# Editing a nanobody against an Amphi-Trp domain protein

Target, an Amphi-Trp domain-containing protein from a SAR202 cluster bacterium: MNTSDSNEKSKVDSEFQKYSLVGSPFKDQLKELDRLIEKTKSGTNIQIETDQENLIAIAPMKAMQGKLKCSISKSETNNWLLKLKIN

Starting nanobody: QVQLQESGGGLVQAGGSLRLSCAAAGRTFSIMAMGWFRQAPGKEREFVGTMLGRNSFTYYADSVKGRFIISRDNAKNTVYLQMNSLKPEDTAVYYCAALQINGPDYEVYIYWGQGTQVTVSS

The predicted pose of the binder on its target:
């Protein structure tokens, strides 16, 4: 289903600007999420790693309001990965 | 499946208060957050605020901070939106939303209620 698409998606995924919020206080992570949402609206694909389940509970709703695509997965270190991009 | 039922909408004068309720039914144990959106005529749906599942932490849009308060009654699976100091600009259909993240692929689902009309007269 995705062999050649996987190669292209992997190359597109390598163009995500990656940020880690792990270890920061939740209030600071929330502020940074807002900033990165605005950066995504400007055309930058953003990946965020977070250790805060509550951030994952907020982000899809905020992304939807900003007309952004939002996907969620787990990292290898058992943290959350949040990917944001323009629709 | 999660079903959401809003109530409490109505007509109120500017400066007044109103409390909305959203009752959740169905598979409610997997809800991670519940919150509120609103949609004014001719505008896109706008985030109002959310309450996170396990710790009652709340987060609000700037336009309603300090005026709107979300609270929860877990025994009733119900979330409330207390709206104070209402302005005509708050006129909208208010929708309850529930965020569910399920399964090994962490699929994201957002469930919506039917909406309840709030009209603020000047």
């Amino acid at each position: 289903m995705n062999t050649s698409d996987s190669n292209e998606k992997s190359k597109v995924d390598s163009e995500f600007q990656k940020y880690s919020l792990v270890g920061s206080p939740f209030k600071d992570q929330l502020k940074e999420l807002d900033r990165l949402i605005e950066k995504t609206k400007s055309g930058t694909n953003i990946q965020i790693e977070t250790d805060q389940e509550n951030l994952i509970a907020i982000a899809p709703m905020k992304a939807m309001q900003g007309k952004l695509k939002c996907s969620i997965s787990k990292s290898e270190t058992n943290n959350w990965l949040l990917k944001l991009k323009i629709n | 499946q999660v079903q959401l039922q809003e109530s409490g909408g109505g007509l109120v004068q500017a400066g007044g208060s109103l409390r909305l309720s959203c009752a959740a039914a169905g598979r409610t144990f997997s809800i991670m957050a519940m919150g509120w959106f609103r949609q004014a005529p001719g505008k896109e749906r706008e985030f109002v605020g959310t309450m996170l599942g396990r710790n009652s932490f709340t987060y609000y849009a700037d336009s309603v901070k300090g005026r709107f308060i979300i609270s929860r009654d877990n025994a009733k699976n119900t979330v409330y939106l207390q709206m104070n100091s209402l302005k005509p600009e708050d006129t909208a259909v208010y929708y309850c939303a529930a965020l569910q993240i399920n399964g090994p692929d962490y699929e994201v689902y957002i469930y919506w209620g039917q909406g309840t009309q709030v009209t603020v007269s000047s």

The site spans target helices, including Phe26, Leu30 and much of Glu53 to Gln65, and strands carrying Cys70 to Lys74 and Trp80. Residues are numbered sequentially along each chain, without an antibody scheme.

Every structure and binding outcome here is computed, with nothing measured. Each design edits the template, the best binder so far, and is compared with it.

## Design 1: M32K, S56G, F57G

The binder's Met32 in CDR1 touches target Glu53 and Ala57. In CDR2, Ser56 has no steady partner and Phe57 meets target Phe26. Predicted binding holds level. None of the new residues keeps a steady contact, and binder Arg54 loses its salt bridge to Glu53, but gains elsewhere may compensate.

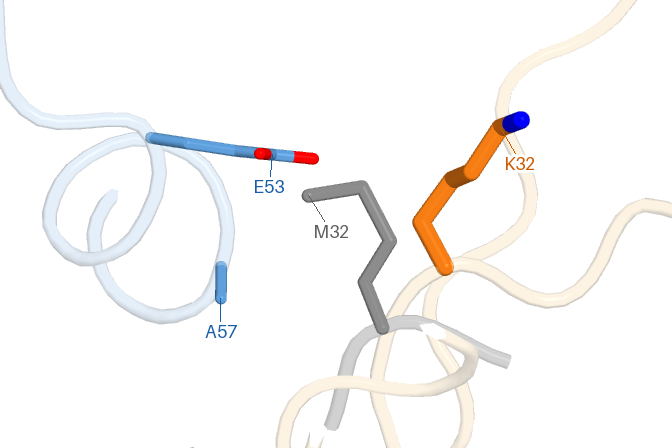
M32K beside target Glu53 and Ala57, with the old side chain gray, the new one orange and target residues blue. These views use one predicted model apiece and draw its polar contacts as dashes; the discussion ignores those that don't recur across predictions.

## Design 2: F57I, I101T

Binder Phe57 rests against target Phe26, while Ile101 in CDR3 grazes target Ile56 and Ile72. The pair is predicted to diminish binding. Ile57 only brushes target Asn54, and Thr101 has no steady partner. Lost hydrophobic contact may matter, although removing the Phe57 ring was tolerated in design 1.

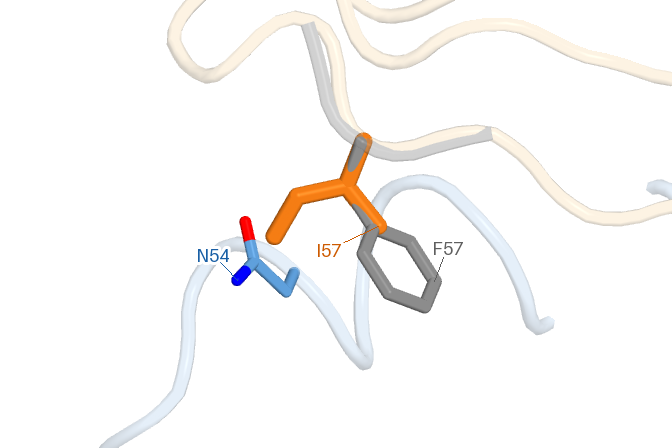
F57I near target Asn54, with the old binder laid onto the new pose.

## Design 3: Y59R, Y106T

The binder's Tyr59 in CDR2 covers target Leu30, Ile58 and Lys62, hydrogen-bonding to the lysine. Tyr106 in CDR3 meets target Ile72, Lys74 and Trp80. These edits are expected to hurt badly, and no reliable complex emerges. Arginine may suit a hydrophobic patch bordered by lysine poorly, but the edits are not separated.

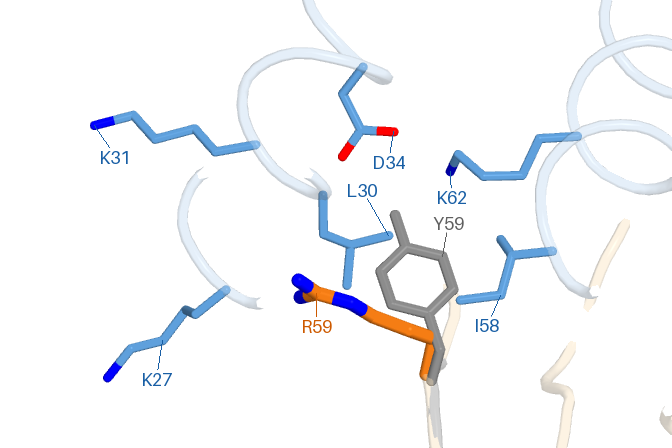
Y59R laid onto the template's pose, near target Lys27, Leu30, Lys31, Asp34, Ile58 and Lys62.

## Design 4: N55T, L99S

Binder Asn55 in CDR2 brushes target Asn54, and Leu99 in CDR3 lies against target Ala57 and Pro60. Little change in binding is expected. Thr55 still brushes Asn54, while Ser99 only grazes target Met61. CDR3 gains backbone hydrogen bonds to target Cys70 and Ile72 and a salt bridge to Lys69, perhaps offsetting the lost packing.

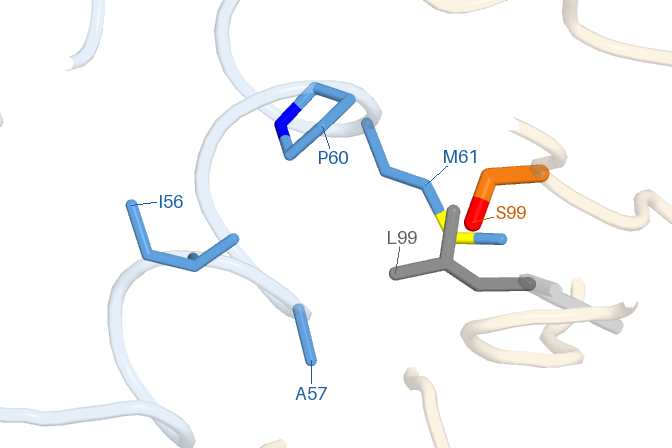
L99S among target Ile56, Ala57, Pro60 and Met61.

## Design 5: Y106S, I110V

Binder Tyr106 spans target Ile72, Lys74 and Trp80, and Ile110 in CDR3 lightly touches target Pro60, Met61 and Met64. Binding is predicted to stay about the same. Ser106 just reaches Ile72, and Val110 settles against Met64. The ring at 106 appears dispensable here.

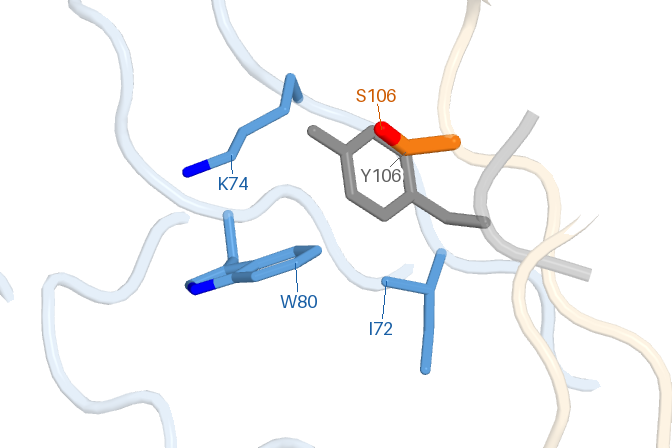
Y106S beside target Ile72, Lys74 and Trp80.

## Design 6: Y59W, Y106L

Binder Tyr59 contacts target Leu30, Ile58 and Lys62, while Tyr106 lies on the strands. The edits are expected to neither help nor hurt. Trp59 keeps Leu30 and Ile58 and trades Lys62 for target Phe26 and Lys27. Leu106 meets target Ser73. Keeping the hydrophobic patch covered may matter more than the hydrogen bond.

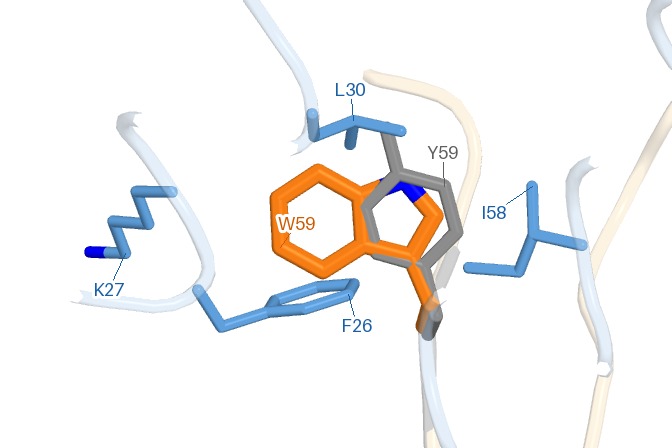
Y59W near target Phe26, Lys27, Leu30 and Ile58, with the old binder laid onto the new pose.

## Design 7: L99R, I110V

Binder Leu99 touches target Ala57 and Pro60, and Ile110 skims Pro60, Met61 and Met64. This combination is expected to hurt. Arg99 contacts target Ile56 and Pro60 and hydrogen-bonds to the Ile56 backbone, while Val110 meets Met64. Since design 5 tolerates I110V, the likelier cause is arginine's bulk and charge in a nonpolar spot.

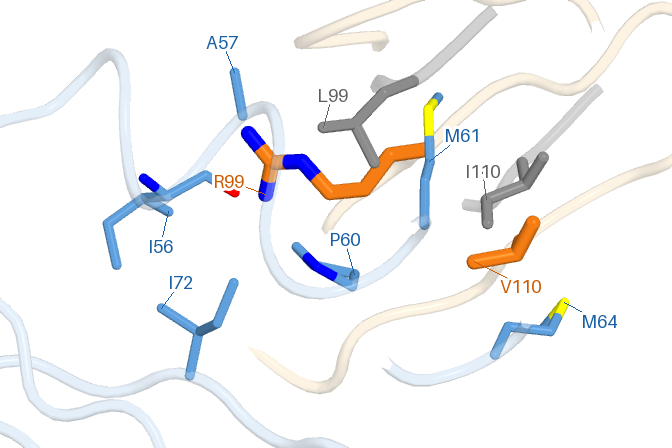
L99R and I110V among target Ile56, Ala57, Pro60, Met61, Met64 and Ile72.

## Design 8: N55H, F57E

Binder Asn55 grazes target Asn54, and Phe57 leans on target Phe26. The predicted effect on binding is neutral. His55 has no steady partner, but Glu57 hydrogen-bonds to Asn54, possibly making up for the missing ring.

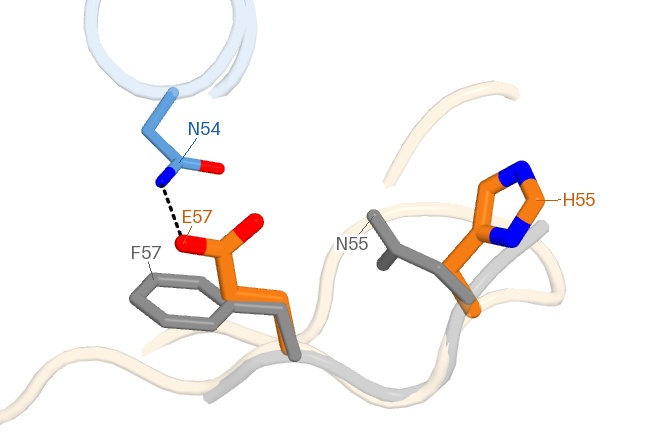
F57E and N55H near target Asn54, with the old binder laid onto the new pose.

## Design 9: L52R, F57Y

The binder's Leu52 in CDR2 meets target Asn54, Ala57 and Ile58, and Phe57 meets Phe26. Predicted binding is essentially unchanged. Arg52 loses Ile58 but forms a salt bridge with target Glu53 and a hydrogen bond with Asn54. Tyr57 touches Phe26 and Asn54. This polar edge seems able to accommodate a positive charge.

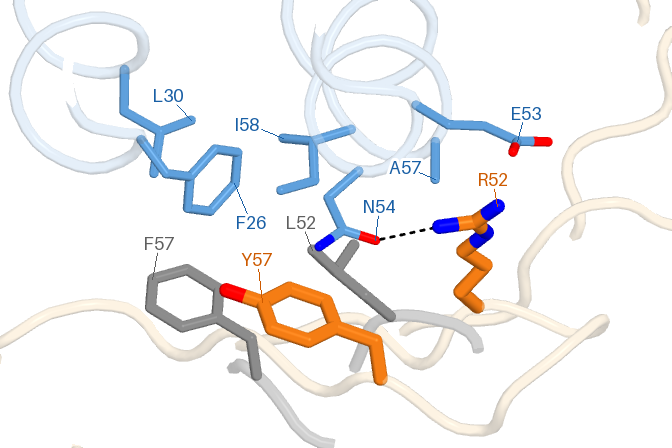
L52R and F57Y among target Phe26, Leu30, Glu53, Asn54, Ala57 and Ile58.

## Design 10: M32A, A98L

Binder Met32 touches target Glu53 and Ala57, and Ala98 in CDR3 just reaches target Met61. No real shift in binding is predicted. Neither replacement has a steady contact, suggesting that the original contacts contribute little.

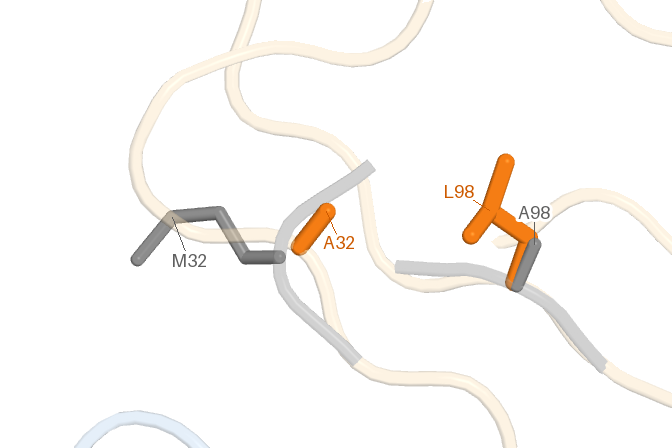
M32A and A98L, with the old binder laid onto the new pose and no target residue close enough to draw.

## Design 11: L99I, V108P

In CDR3, Leu99 lies against target Ala57 and Pro60, and Val108 against Pro60 and Ile72. The edits are predicted to diminish binding, and the binder's placement becomes uncertain. Proline restricts the backbone and isoleucine branches close to it, so either could distort the loop.

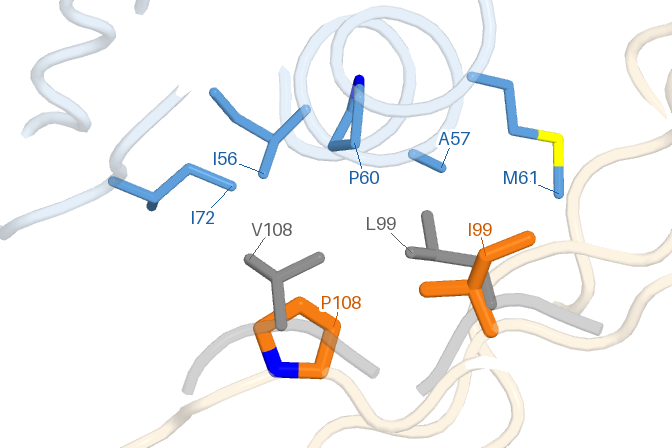
L99I and V108P laid onto the template's pose, near target Ile56, Ala57, Pro60, Met61 and Ile72.

## Design 12: A98F, Y106F

Binder Ala98 grazes target Met61, while Tyr106 meets Ile72, Lys74 and Trp80. Binding is expected to remain similar. Phe98 finds no steady partner, and Phe106 covers target Ile72, Ser73 and Lys74. The tyrosine hydroxyl seems unnecessary.

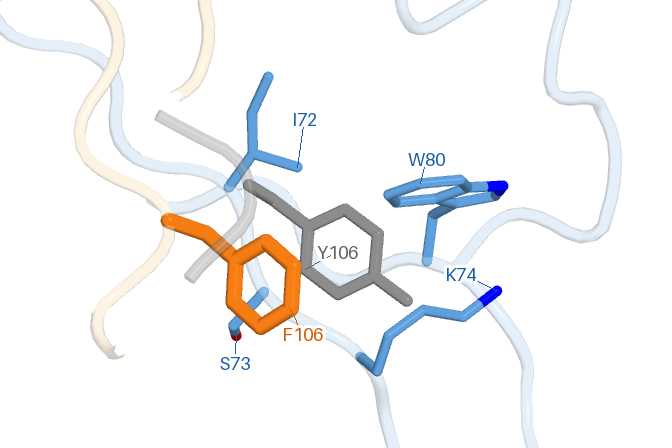
Y106F beside target Ile72, Ser73, Lys74 and Trp80.

## Design 13: Y59K, Y106E

Binder Tyr59 sits on target Leu30, Ile58 and Lys62, and Tyr106 on Ile72, Lys74 and Trp80. Swapping both is expected to hurt, and the modelled complex is unreliable. As in design 3, a positive charge near target Lys62 is suspect, though Glu106 may contribute.

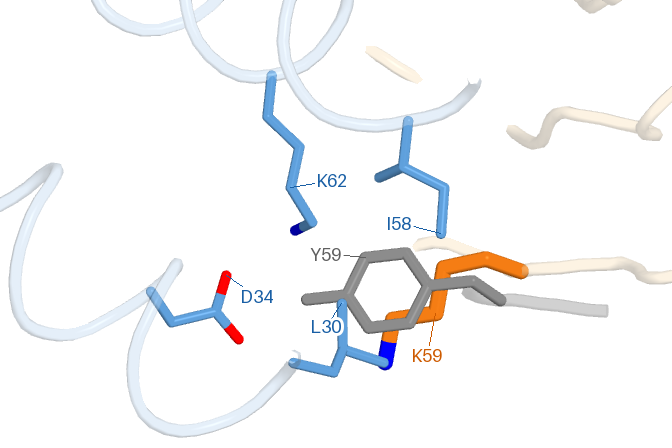
Y59K near target Leu30, Asp34, Ile58 and Lys62.

## Design 14: A98L, Y106W

Binder Ala98 skims target Met61, and Tyr106 rests on Ile72, Lys74 and Trp80. The pair leaves predicted binding about where it was. Leu98 has no steady contact, while Trp106 keeps Lys74 and Trp80 but loses Ile72. Extra bulk seems to offer little at either position.

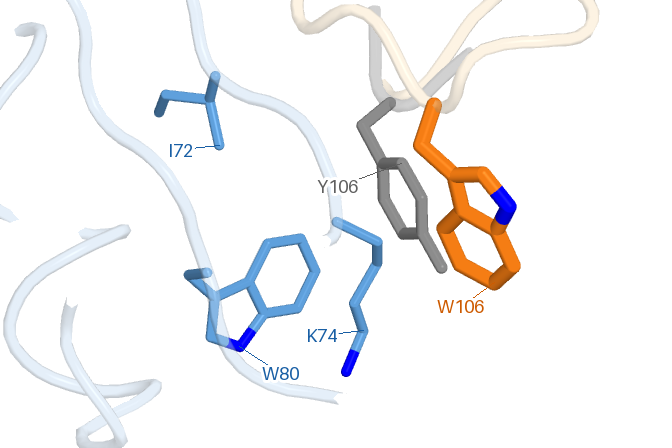
Y106W beside target Ile72, Lys74 and Trp80.

## Design 15: A33S, V108L

The binder's Ala33 in CDR1 brushes target Ala57 and Met61, and Val108 touches Pro60 and Ile72. Together the edits are predicted to boost binding, and this design becomes the template. Ser33 hydrogen-bonds to the Ala57 backbone. Leu108 keeps valine's partners and adds target Cys70 and Ser71, apparently filling the space between helix and strand better. Either edit could account for the gain.

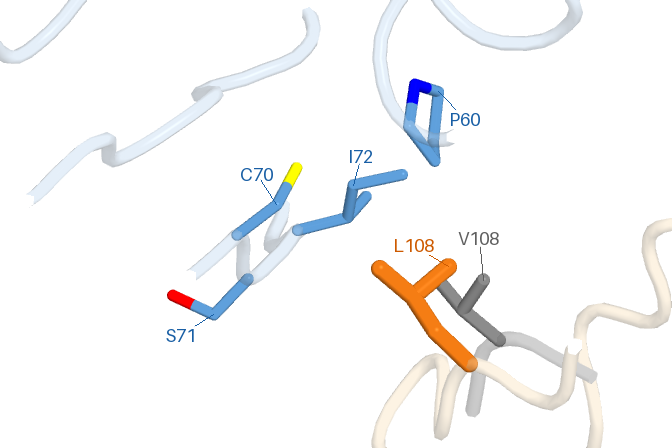
V108L among target Pro60, Cys70, Ser71 and Ile72.

## Design 16: M32A, F57H, L108E

In the new template, Met32 touches target Glu53, Ile56 and Ala57, Phe57 touches Phe26, Asn54 and Ile58, and Leu108 lies between Pro60 and the strand. A large drop in binding is predicted, with no dependable placement. Burying Glu108 against Pro60 and Ile72 is a plausible cause. Design 10 tolerates M32A, but His57 may share the blame.

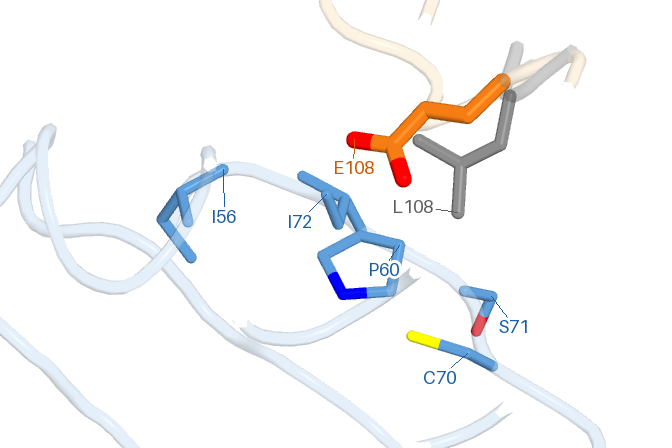
L108E laid onto the template's pose, near target Ile56, Pro60, Cys70, Ser71 and Ile72.

## Design 17: F29S, L108I, I110F

The binder's Phe29 in CDR1 has no steady partner, Leu108 meets target Pro60 and Cys70 to Ile72, and Ile110 meets Met64. These edits are expected to help, and all three enter the template. Ser29 makes no steady contact, Ile108 keeps leucine's partners, and Phe110 spreads across target Pro60, Met61 and Met64. That broader hydrophobic coverage is a likely contributor, though it is not tested alone.

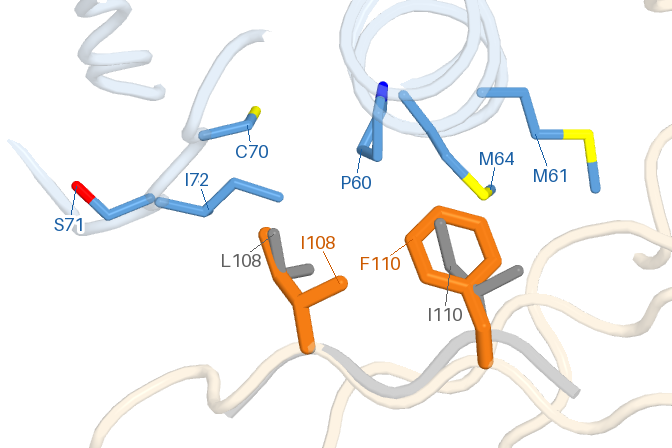
L108I and I110F among target Pro60, Met61, Met64, Cys70, Ser71 and Ile72.

## Design 18: M34V, Y59V

The binder's Met34 in CDR1 lacks a steady contact, while Tyr59 covers target Leu30 and Ile58 and hydrogen-bonds to Lys62. The pair is predicted to boost binding and is carried forward. Val34 grazes target Met61. Val59 keeps Leu30 and Ile58 but gives up Lys62, and binder Phe57 now reaches Leu30. The smaller valine may make room for that ring, although M34V could also contribute.

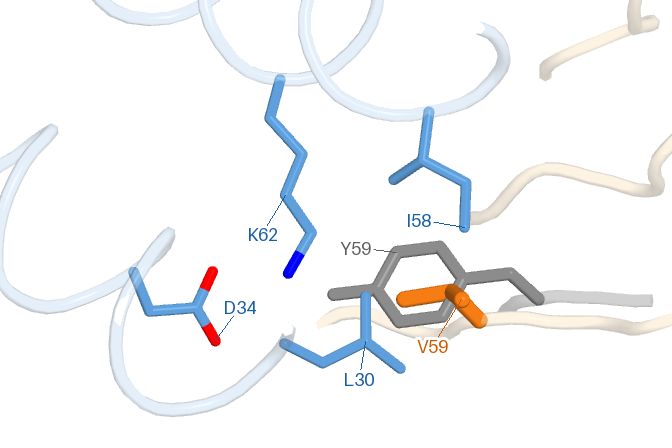
Y59V near target Leu30, Asp34, Ile58 and Lys62.

## Design 19: G53M, R54S, F57S

In CDR2, Gly53 has no steady partner, Arg54 forms a salt bridge with target Glu53, and Phe57 covers target Phe26, Leu30 and Ile58. The edits are expected to hurt, so the template stands. Met53 and Ser57 make no steady contact, and Ser54 only brushes target Asn54. Design 1 tolerates losing both bridge and ring, so the ring's wider contacts in this template, or the loss of a flexible glycine, may explain the difference.

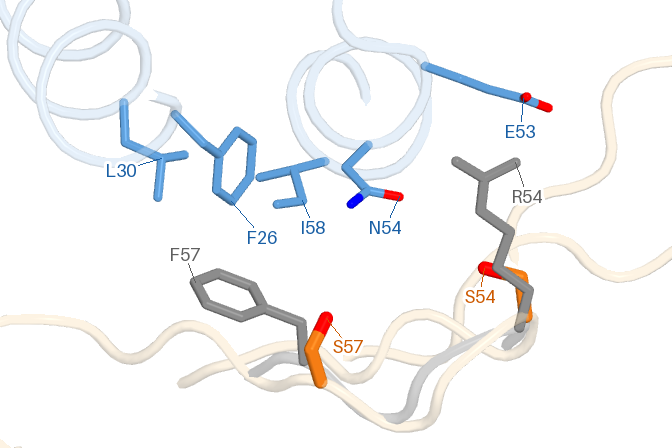
F57S and R54S near target Phe26, Leu30, Glu53, Asn54 and Ile58.

## The resulting nanobody

Design 18 is the best overall, with a confidently modelled interface and predicted binding far above the start. It carries F29S, A33S, M34V, Y59V, V108I and I110F.

Final sequence: QVQLQESGGGLVQAGGSLRLSCAAAGRTSSIMSVGWFRQAPGKEREFVGTMLGRNSFTVYADSVKGRFIISRDNAKNTVYLQMNSLKPEDTAVYYCAALQINGPDYEIYFYWGQGTQVTVSS

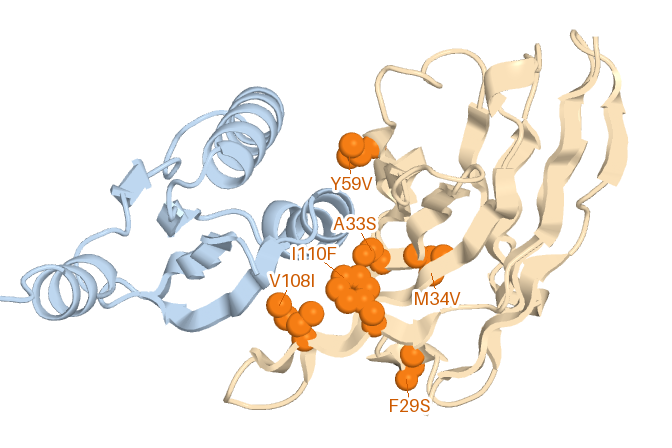
The whole final complex, with the target pale blue, the binder pale orange and side chains that differ from the start as orange spheres.

## What this target wants

The predictions favor hydrophobic coverage of the target's Ala57 to Met64 helical face and the neighboring strand. That means leucine or isoleucine at binder position 108, between target Pro60 and Ile72, with Phe110 over Pro60, Met61 and Met64. Binder Leu99 and the unedited framework residues Phe37, Phe47 and Trp112 complete this surface. On the target's Phe26, Leu30 and Ile58 patch, the favored arrangement is binder Phe57 beside a compact Val59.

Polar groups fit where they have partners: binder Ser33 at the target's Ala57 backbone, Arg54 at target Glu53, and Asn55 at target Asn54. Binder positions 32, 98 and 106 tolerate varied side chains without a predicted gain.

The predictions disfavor designs with a positive charge at binder position 59 or 99, glutamate or proline at 108, or a CDR2 stripped of its contacts once Val59 is in place. Because every design combines edits, these preferences for single positions remain inferences.